Biochemist: Which surface does this nanobody cover on its target, an AraC family transcriptional regulator from an unclassified Paenibacillus? Here are the sequences.

Target, possibly a single domain: MLATVYLSELEQQNERNTIYKVIQYVDREFRNKLKLQDLARQFHINSTYLGQLFRKQTGQGFSEYLNAKRIEEAKSLLKRTQLKISDIAVQVGFSNTDYFIDKFKLIVGVVPSVYKNENKNH

Starting nanobody: QVKLQQSGGGLVQPGGSLRLSCAASESILNNVLLGWYRQAPGNQRELVATIDSGGKAYYADSVKGRFTISRDNAKNTVYLQMNNLEPGDTAVYYCNLIRFLSDDDYDRYWGQGTQVTVSS

This is the structural model for those sequences.
Amino acid sequence: MLATVYLSELEQQNERNTIYKVIQYVDREFRNKLKLQDLARQFHINSTYLGQLFRKQTGQGFSEYLNAKRIEEAKSLLKRTQLKISDIAVQVGFSNTDYFIDKFKLIVGVVPSVYKNENKNH
Amino acid sequence: QVKLQQSGGGLVQPGGSLRLSCAASESILNNVLLGWYRQAPGNQRELVATIDSGGKAYYADSVKGRFTISRDNAKNTVYLQMNNLEPGDTAVYYCNLIRFLSDDDYDRYWGQGTQVTVSS
Repeated sequence: MLATVYLSELEQQNERNTIYKVIQYVDREFRNKLKLQDLARQFHINSTYLGQLFRKQTGQGFSEYLNAKRIEEAKSLLKRTQLKISDIAVQVGFSNTDYFIDKFKLIVGVVPSVYKNENKNH
Repeated sequence: QVKLQQSGGGLVQPGGSLRLSCAASESILNNVLLGWYRQAPGNQRELVATIDSGGKAYYADSVKGRFTISRDNAKNTVYLQMNNLEPGDTAVYYCNLIRFLSDDDYDRYWGQGTQVTVSS
């Protein structure tokens, strides 16, 4: 009885440690192609369950979280470089420039070209 | 897969210079975007410079005028010449290769990193 409760507690702690490691990995590697199934394989956890843990821990789905990380980096590149919008999309990990523009507008409230021009005038 | 082998780096005094090299295991002639990133302790990795297949270069504002990215297509190598180094340039530097595939697809590769330390 006590050994069974102790093992259950160790399993729950291991899962919390695993999800934190996955989030840290995503925060570091967001520019690369990341798929939930590949992360599940890499961290030795079921992919459906990893998706549930990810949403529980972050409040967002995996794709939403990843897009948000990429968009924050895109904002930084708009401030700090003279890169074209299409190059910024690729640098932060988007494969499609139009998709990048749509997600940038959704998250930031304006398209990247408007955001870039406002910061240049400051 | 493309293998990126970095060399160069080290310890230098403020105002000094270093040249980083990154040799690719495959051709860099066409359909690539090459670059250098850096990561200081406790910070996110940040873009420093890029150069496309046509040789057009872009720089982060913090290094513009001090750093020069260049490429040698015959040696499949990209370089970062870093002049007038400051303590704020202290970081691990990573070379990066993006190879464009068909449509909107691409592969991304990273070098192993090299330490640059600027201290008095």

Structural biologist: It covers a helical patch including target residues L77, R80, D87, V90 and Q91, with loops at R31 to K33, T81 to K84 and G93 to N96. Numbering runs sequentially along each chain, without an antibody scheme. All structures and outcomes here are computed, with no experimental check.

Biochemist: The first replacement is D105L, in the binder's CDR3, where the aspartate forms a salt bridge with target K33. How does it alter the interaction?

Structural biologist: The predicted interaction is greatly diminished, and no reliable binding mode emerges. A greasy leucine may be poorly suited to this charged neighbourhood. The starting design remains the incumbent, our best so far.

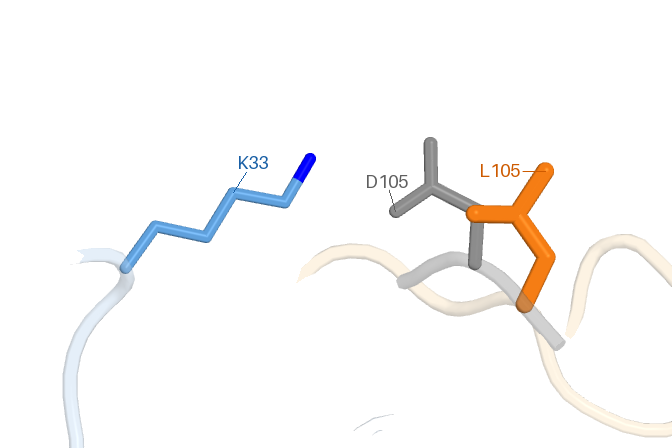
D105L near target K33, with the old side chain gray, the new one orange and target residues blue. Here and below, any dashes link polar atoms that lie close in one sampled model; the text goes by what most predictions agree on, which may be fewer bonds.

Biochemist: Binder Y106 lies against target V90, F94 and S95, and hydrogen-bonds to the backbone of G93 and F94. Your verdict on Y106F?

Structural biologist: Favourable; predicted binding goes up, making this the incumbent. Phenylalanine rests on V90, G93 and S95 and keeps a backbone bond to target K33, while binder D104 gains one to S95. Shedding the hydroxyl perhaps lets the loop settle better.

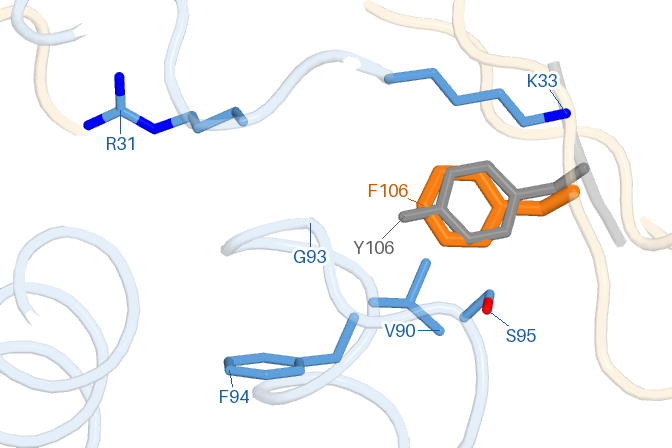
Y106F with target K33, V90, G93, F94 and S95.

Biochemist: Next come T50N, F100A, F106P and R108K together. Binder T50 grazes target L83 and Q91, F100 and F106 both touch V90, and R108 bonds to the backbone of R31, V90 and Q91. Is affinity intact?

Structural biologist: No, predicted affinity drops steeply, and the binder has no trustworthy placement. Removing two aromatic rings and arginine's branched bond donors could all hurt, but their effects are inseparable.

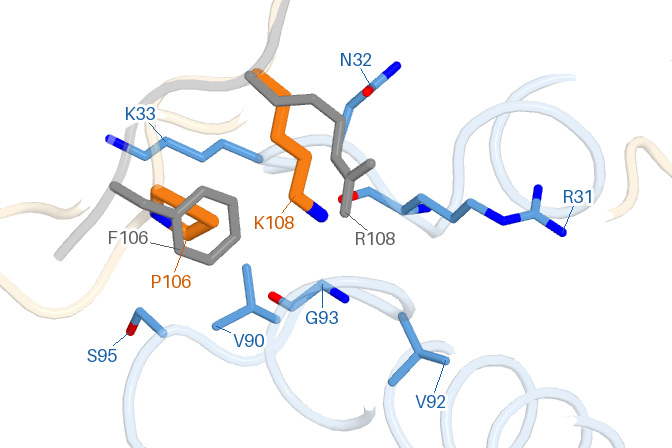
R108K and F106P, laid onto the earlier design's pose, near target R31, K33, V90 and S95.

Biochemist: In CDR2, binder Y58 leans on target Q82 and L83. Is Y58S better, worse or a tie?

Structural biologist: Better, as modelled, so it joins Y106F in the incumbent. Serine touches only L83. The ring may be bulkier than this edge needs, though the contacts alone don't explain the gain.

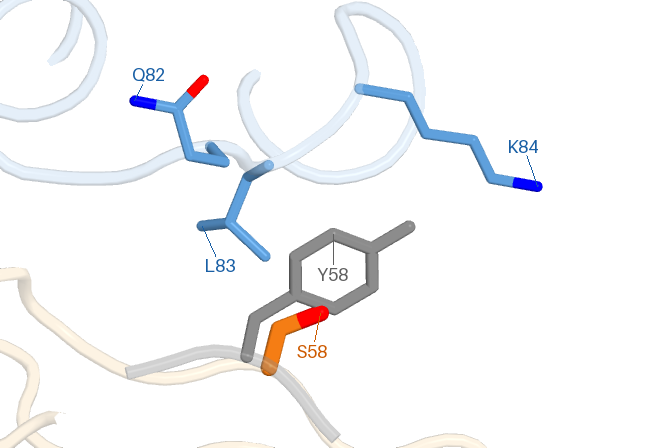
Y58S beside target Q82, L83 and K84.

Biochemist: Binder L33, in CDR1, only brushes target Q91. What does L33Y do to the interaction?

Structural biologist: It is sharply diminished in the prediction, so leucine stays. Tyrosine hydrogen-bonds to target D87, but binder F106 leaves V90, and binder K56 comes near the similarly charged target K84. With these neighbours, fitting the ring seems to cost more than its bond earns.

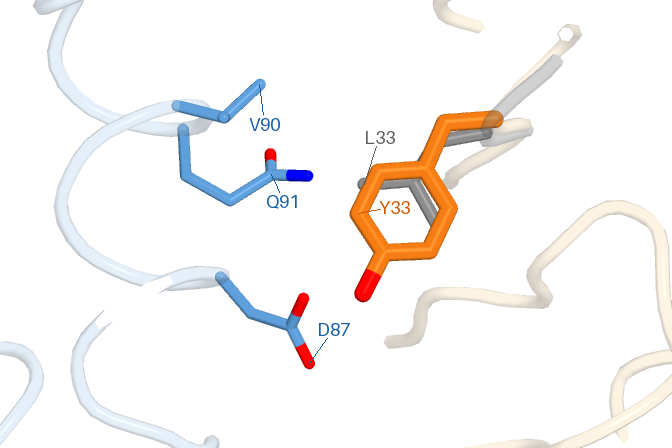
L33Y with target D87, V90 and Q91.

Biochemist: How do you judge R108P? Besides its bonds to the target backbone, that CDR3 arginine lies against R31 and Q91.

Structural biologist: Very unfavourable; computed binding falls a long way. Proline touches target N32 and K33, and binder L33 and T50 pick up contacts, but arginine's hydrogen bonds are gone. Proline cannot donate any, and probably constrains the loop too.

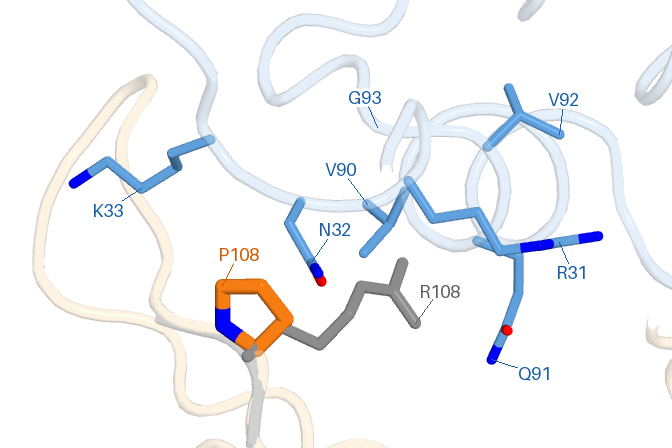
R108P amid target R31, N32, K33, V90 and Q91.

Biochemist: Now I98V, D104N, F106S and D107P. Binder I98 and F106 touch target V90, D104 bonds to S95 and N96, and D107 pairs with K33. Does affinity survive?

Structural biologist: No, expected affinity plunges, with no dependable pose. Less hydrophobic cover, a missing charge pair and a stiffened loop are all plausible causes. The incumbent stands.

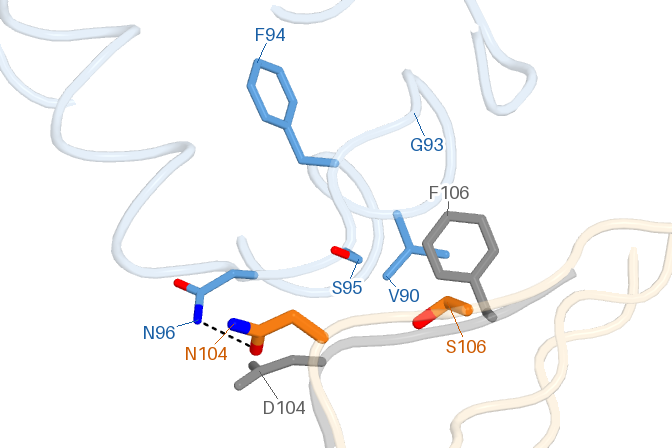
F106S and D104N near target V90, G93, F94, S95 and N96.

Biochemist: Binder K56, in CDR2, has no lasting contact with the target. How would you tag K56D?

Structural biologist: A predicted tie, so lysine stays. Aspartate finds no steady partner either, which probably explains why reversing the charge matters so little.

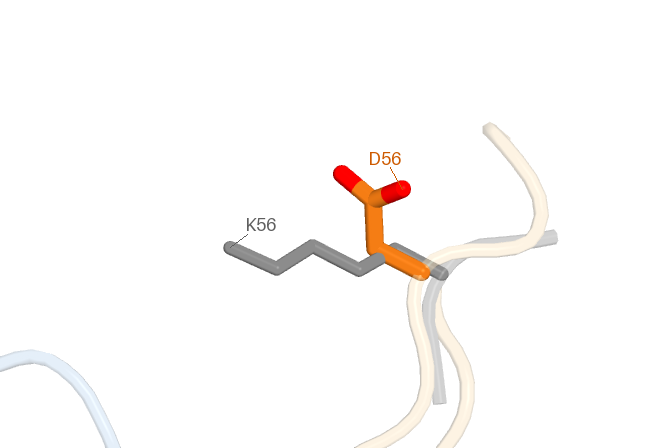
K56D, with no target residue close enough to draw.

Biochemist: Back to binder D105 and its salt bridge with target K33. How does D105S affect the interaction?

Structural biologist: The modelled interaction is essentially unaltered, and the incumbent keeps aspartate. Serine just brushes target S95, and binder D104 loses its bonds to S95 and N96. This bridge thus looks dispensable, suggesting that leucine's earlier trouble was its bulk or greasiness.

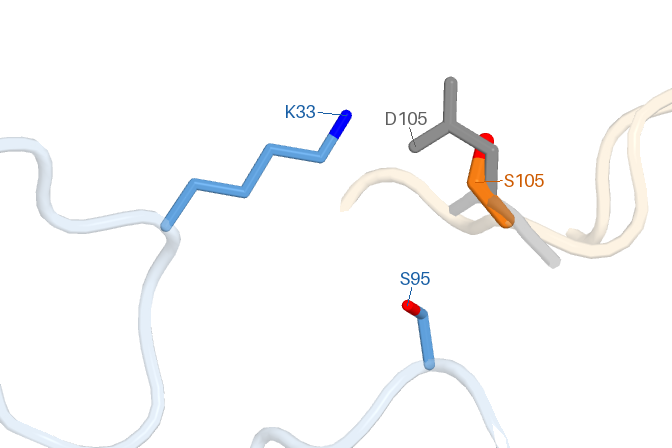
D105S with target K33 and S95.

Biochemist: What is the verdict on S58A, L101F, D105M and R108Q? Binder S58 touches target L83, L101 grazes K33, D105 pairs with it, and R108 holds the target backbone.

Structural biologist: Strongly unfavourable; predicted binding goes down, and no convincing complex forms. Losing R108 and putting a hydrophobe at 105 both echo earlier setbacks, but neither is isolated here.

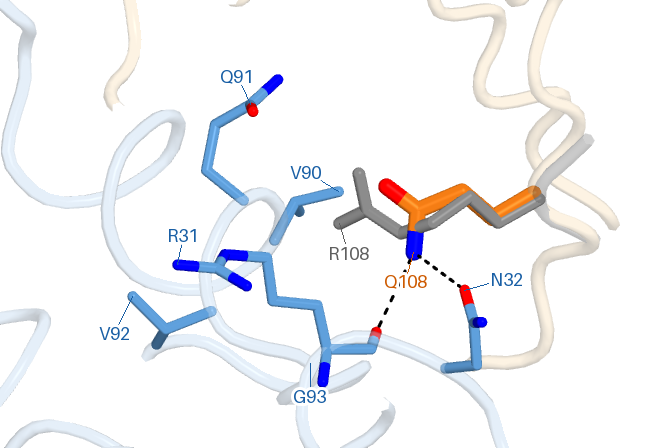
R108Q among target R31, N32, V90 and Q91.

Biochemist: The next round combines L33Y, D52N, F100L and F106L. Binder L33 skims target Q91, D52 has no steady partner, F100 touches V90, and F106 covers V90, G93 and S95. Is affinity preserved?

Structural biologist: Predicted affinity actually increases, and all four enter the incumbent. Y33 and N52 both hydrogen-bond to target D87. Y33 and L100 touch V90, L106 rests on S95, and binder T50 now bonds to Q91. Neutralising position 52 may ease the approach to acidic D87, and the leucines may make room for a tyrosine that fares badly alone. The credit belongs to the combination.

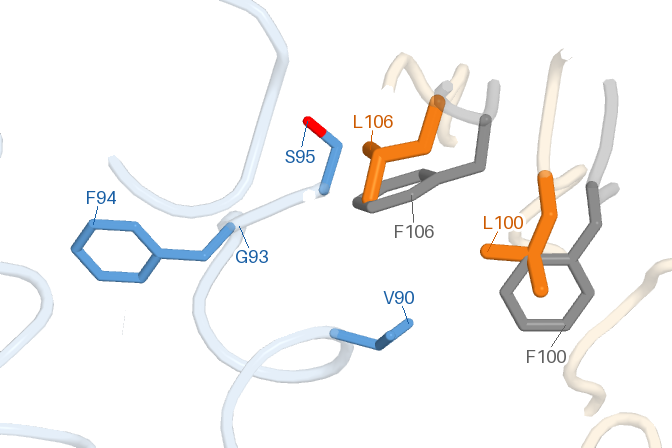
F106L and F100L beside target V90, G93, F94 and S95.

Biochemist: Binder Y33 now bonds to target D87 and presses against D87 and V90. Where does Y33F fall?

Structural biologist: Worse, by prediction, so tyrosine stays. The ring keeps V90 but loses D87, and binder N52 sits less snugly there. The hydroxyl apparently helps secure this corner.

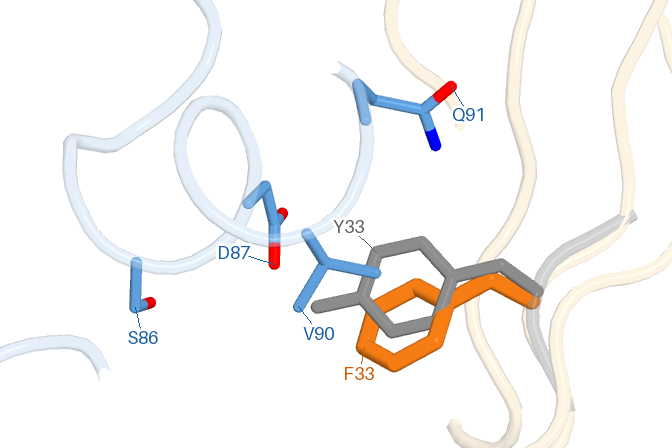
Y33F with target S86, D87, V90 and Q91.

Biochemist: Take T50L, S58G, L106F and D107I. Binder T50 bonds to target Q91, S58 touches L83, L106 touches S95, and D107 pairs with K33. What happens to the interaction?

Structural biologist: The computed interaction is much diminished. L50 touches L83, D87 and Q91, and F106 adds G93, but G58 hardly reaches L83 and I107 has no steady partner. Binder L47 leaves L83 and Q91, and N52 loses its D87 bond. The added grease seemingly cannot make up for these losses, though no single replacement can be blamed.

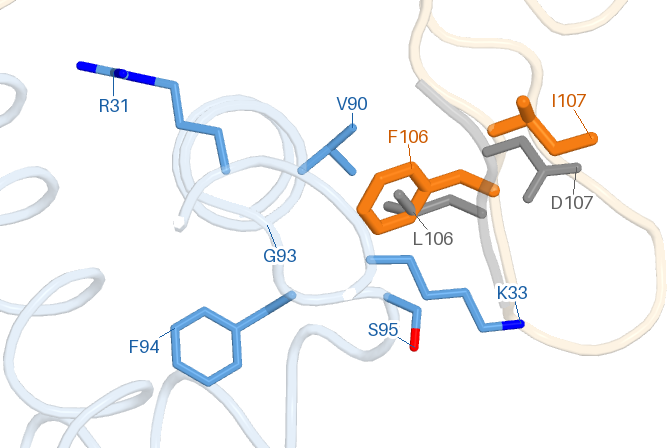
L106F and D107I near target K33, V90, G93 and S95.

Biochemist: And your verdict on D107A alone, at that same salt bridge with target K33?

Structural biologist: Decidedly unfavourable; expected binding drops far below the incumbent's. Alanine makes no lasting contact, and binder N52 also lets go of target D87. Unlike D105, this aspartate appears to steady the wider interface.

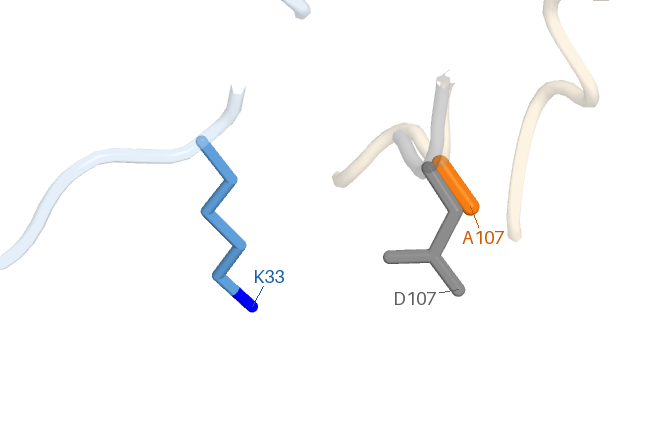
D107A beside target K33.

Biochemist: Y33I puts a branched aliphatic side chain where the binder's tyrosine meets target D87 and V90. Does affinity hold?

Structural biologist: No, modelled affinity drops. Isoleucine only skims V90 and Q91, binder N52 loses D87, and binder L47 loses L83. It presumably lacks both the reach and the hydroxyl, so tyrosine remains.

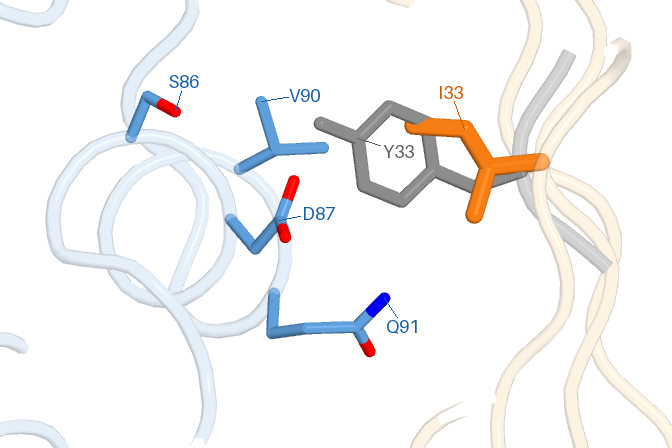
Y33I with target S86, D87, V90 and Q91.

Biochemist: How would you tag Y33F, S58Y, Y59F and L101I together? Binder Y33 holds target D87 and V90, S58 touches L83, Y59 brushes T81 and Q82, and L101 grazes K33.

Structural biologist: Worse in the prediction. F33 touches D87 and V90 without the hydrogen bond, Y58 regains Q82, F59 stays marginal, I101 has no steady contact, and binder L47 leaves L83. The decline fits the earlier single replacements at 33 and 58, but cannot be apportioned.

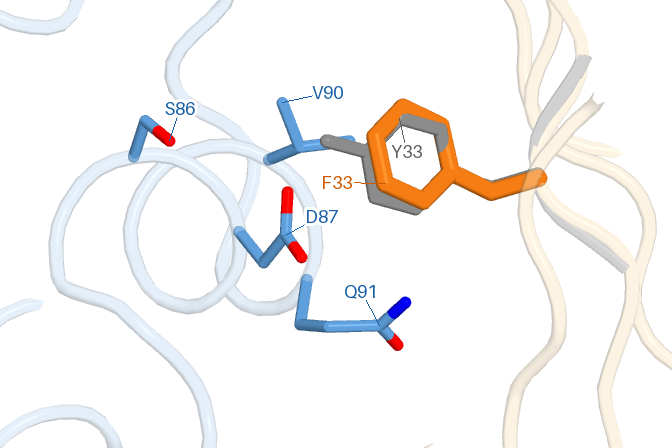
Y33F, from the combined variant, near target S86, D87, V90 and Q91.

Biochemist: Which design comes out best overall?

Structural biologist: The incumbent from round eleven, which differs from the start by L33Y, D52N, Y58S, F100L and Y106L. It is predicted to bind far better, with a confidently modelled interface.

Final nanobody: QVKLQQSGGGLVQPGGSLRLSCAASESILNNVYLGWYRQAPGNQRELVATINSGGKASYADSVKGRFTISRDNAKNTVYLQMNNLEPGDTAVYYCNLIRLLSDDDLDRYWGQGTQVTVSS

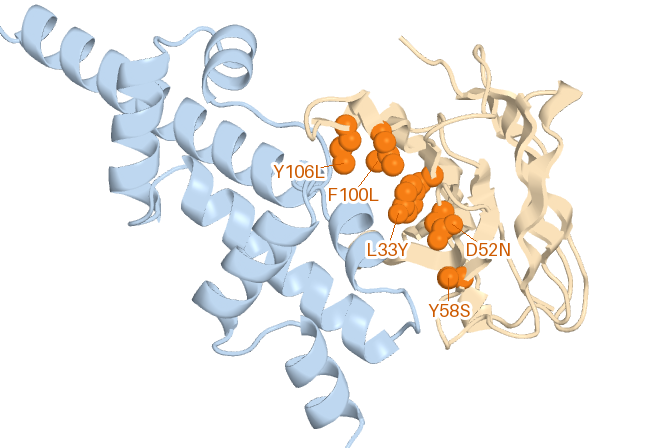
The final complex, with the target pale blue, the binder pale orange and side chains that differ from the start as orange spheres.

Biochemist: So what does this target want from a binder?

Structural biologist: The predictions favour an acid at binder position 107 for target K33, and arginine at 108 to bond with the backbone of R31, V90 and Q91. Target D87 suits neutral hydrogen-bond donors, Y33 and N52, although the tyrosine pays off only in combination, here with N52, L100 and L106. Target V90 takes hydrophobic cover from binder Y33, I98 and L100, while T50 bonds to Q91. Small serine is preferred to tyrosine at 58, and phenylalanine or leucine serves at 106.

The binder's framework also contributes, though no round tests it: Y37 bonds to target Q91, E46 pairs with R80, L47 covers L77, L83 and Q91, and W110 meets R31 and N32. Position 56 tolerates either charge, and 105 accepts serine. The predictions argue against a large hydrophobe at 105, proline at 108, removing the acid at 107, or dropping the hydroxyl at 33 once it engages target D87.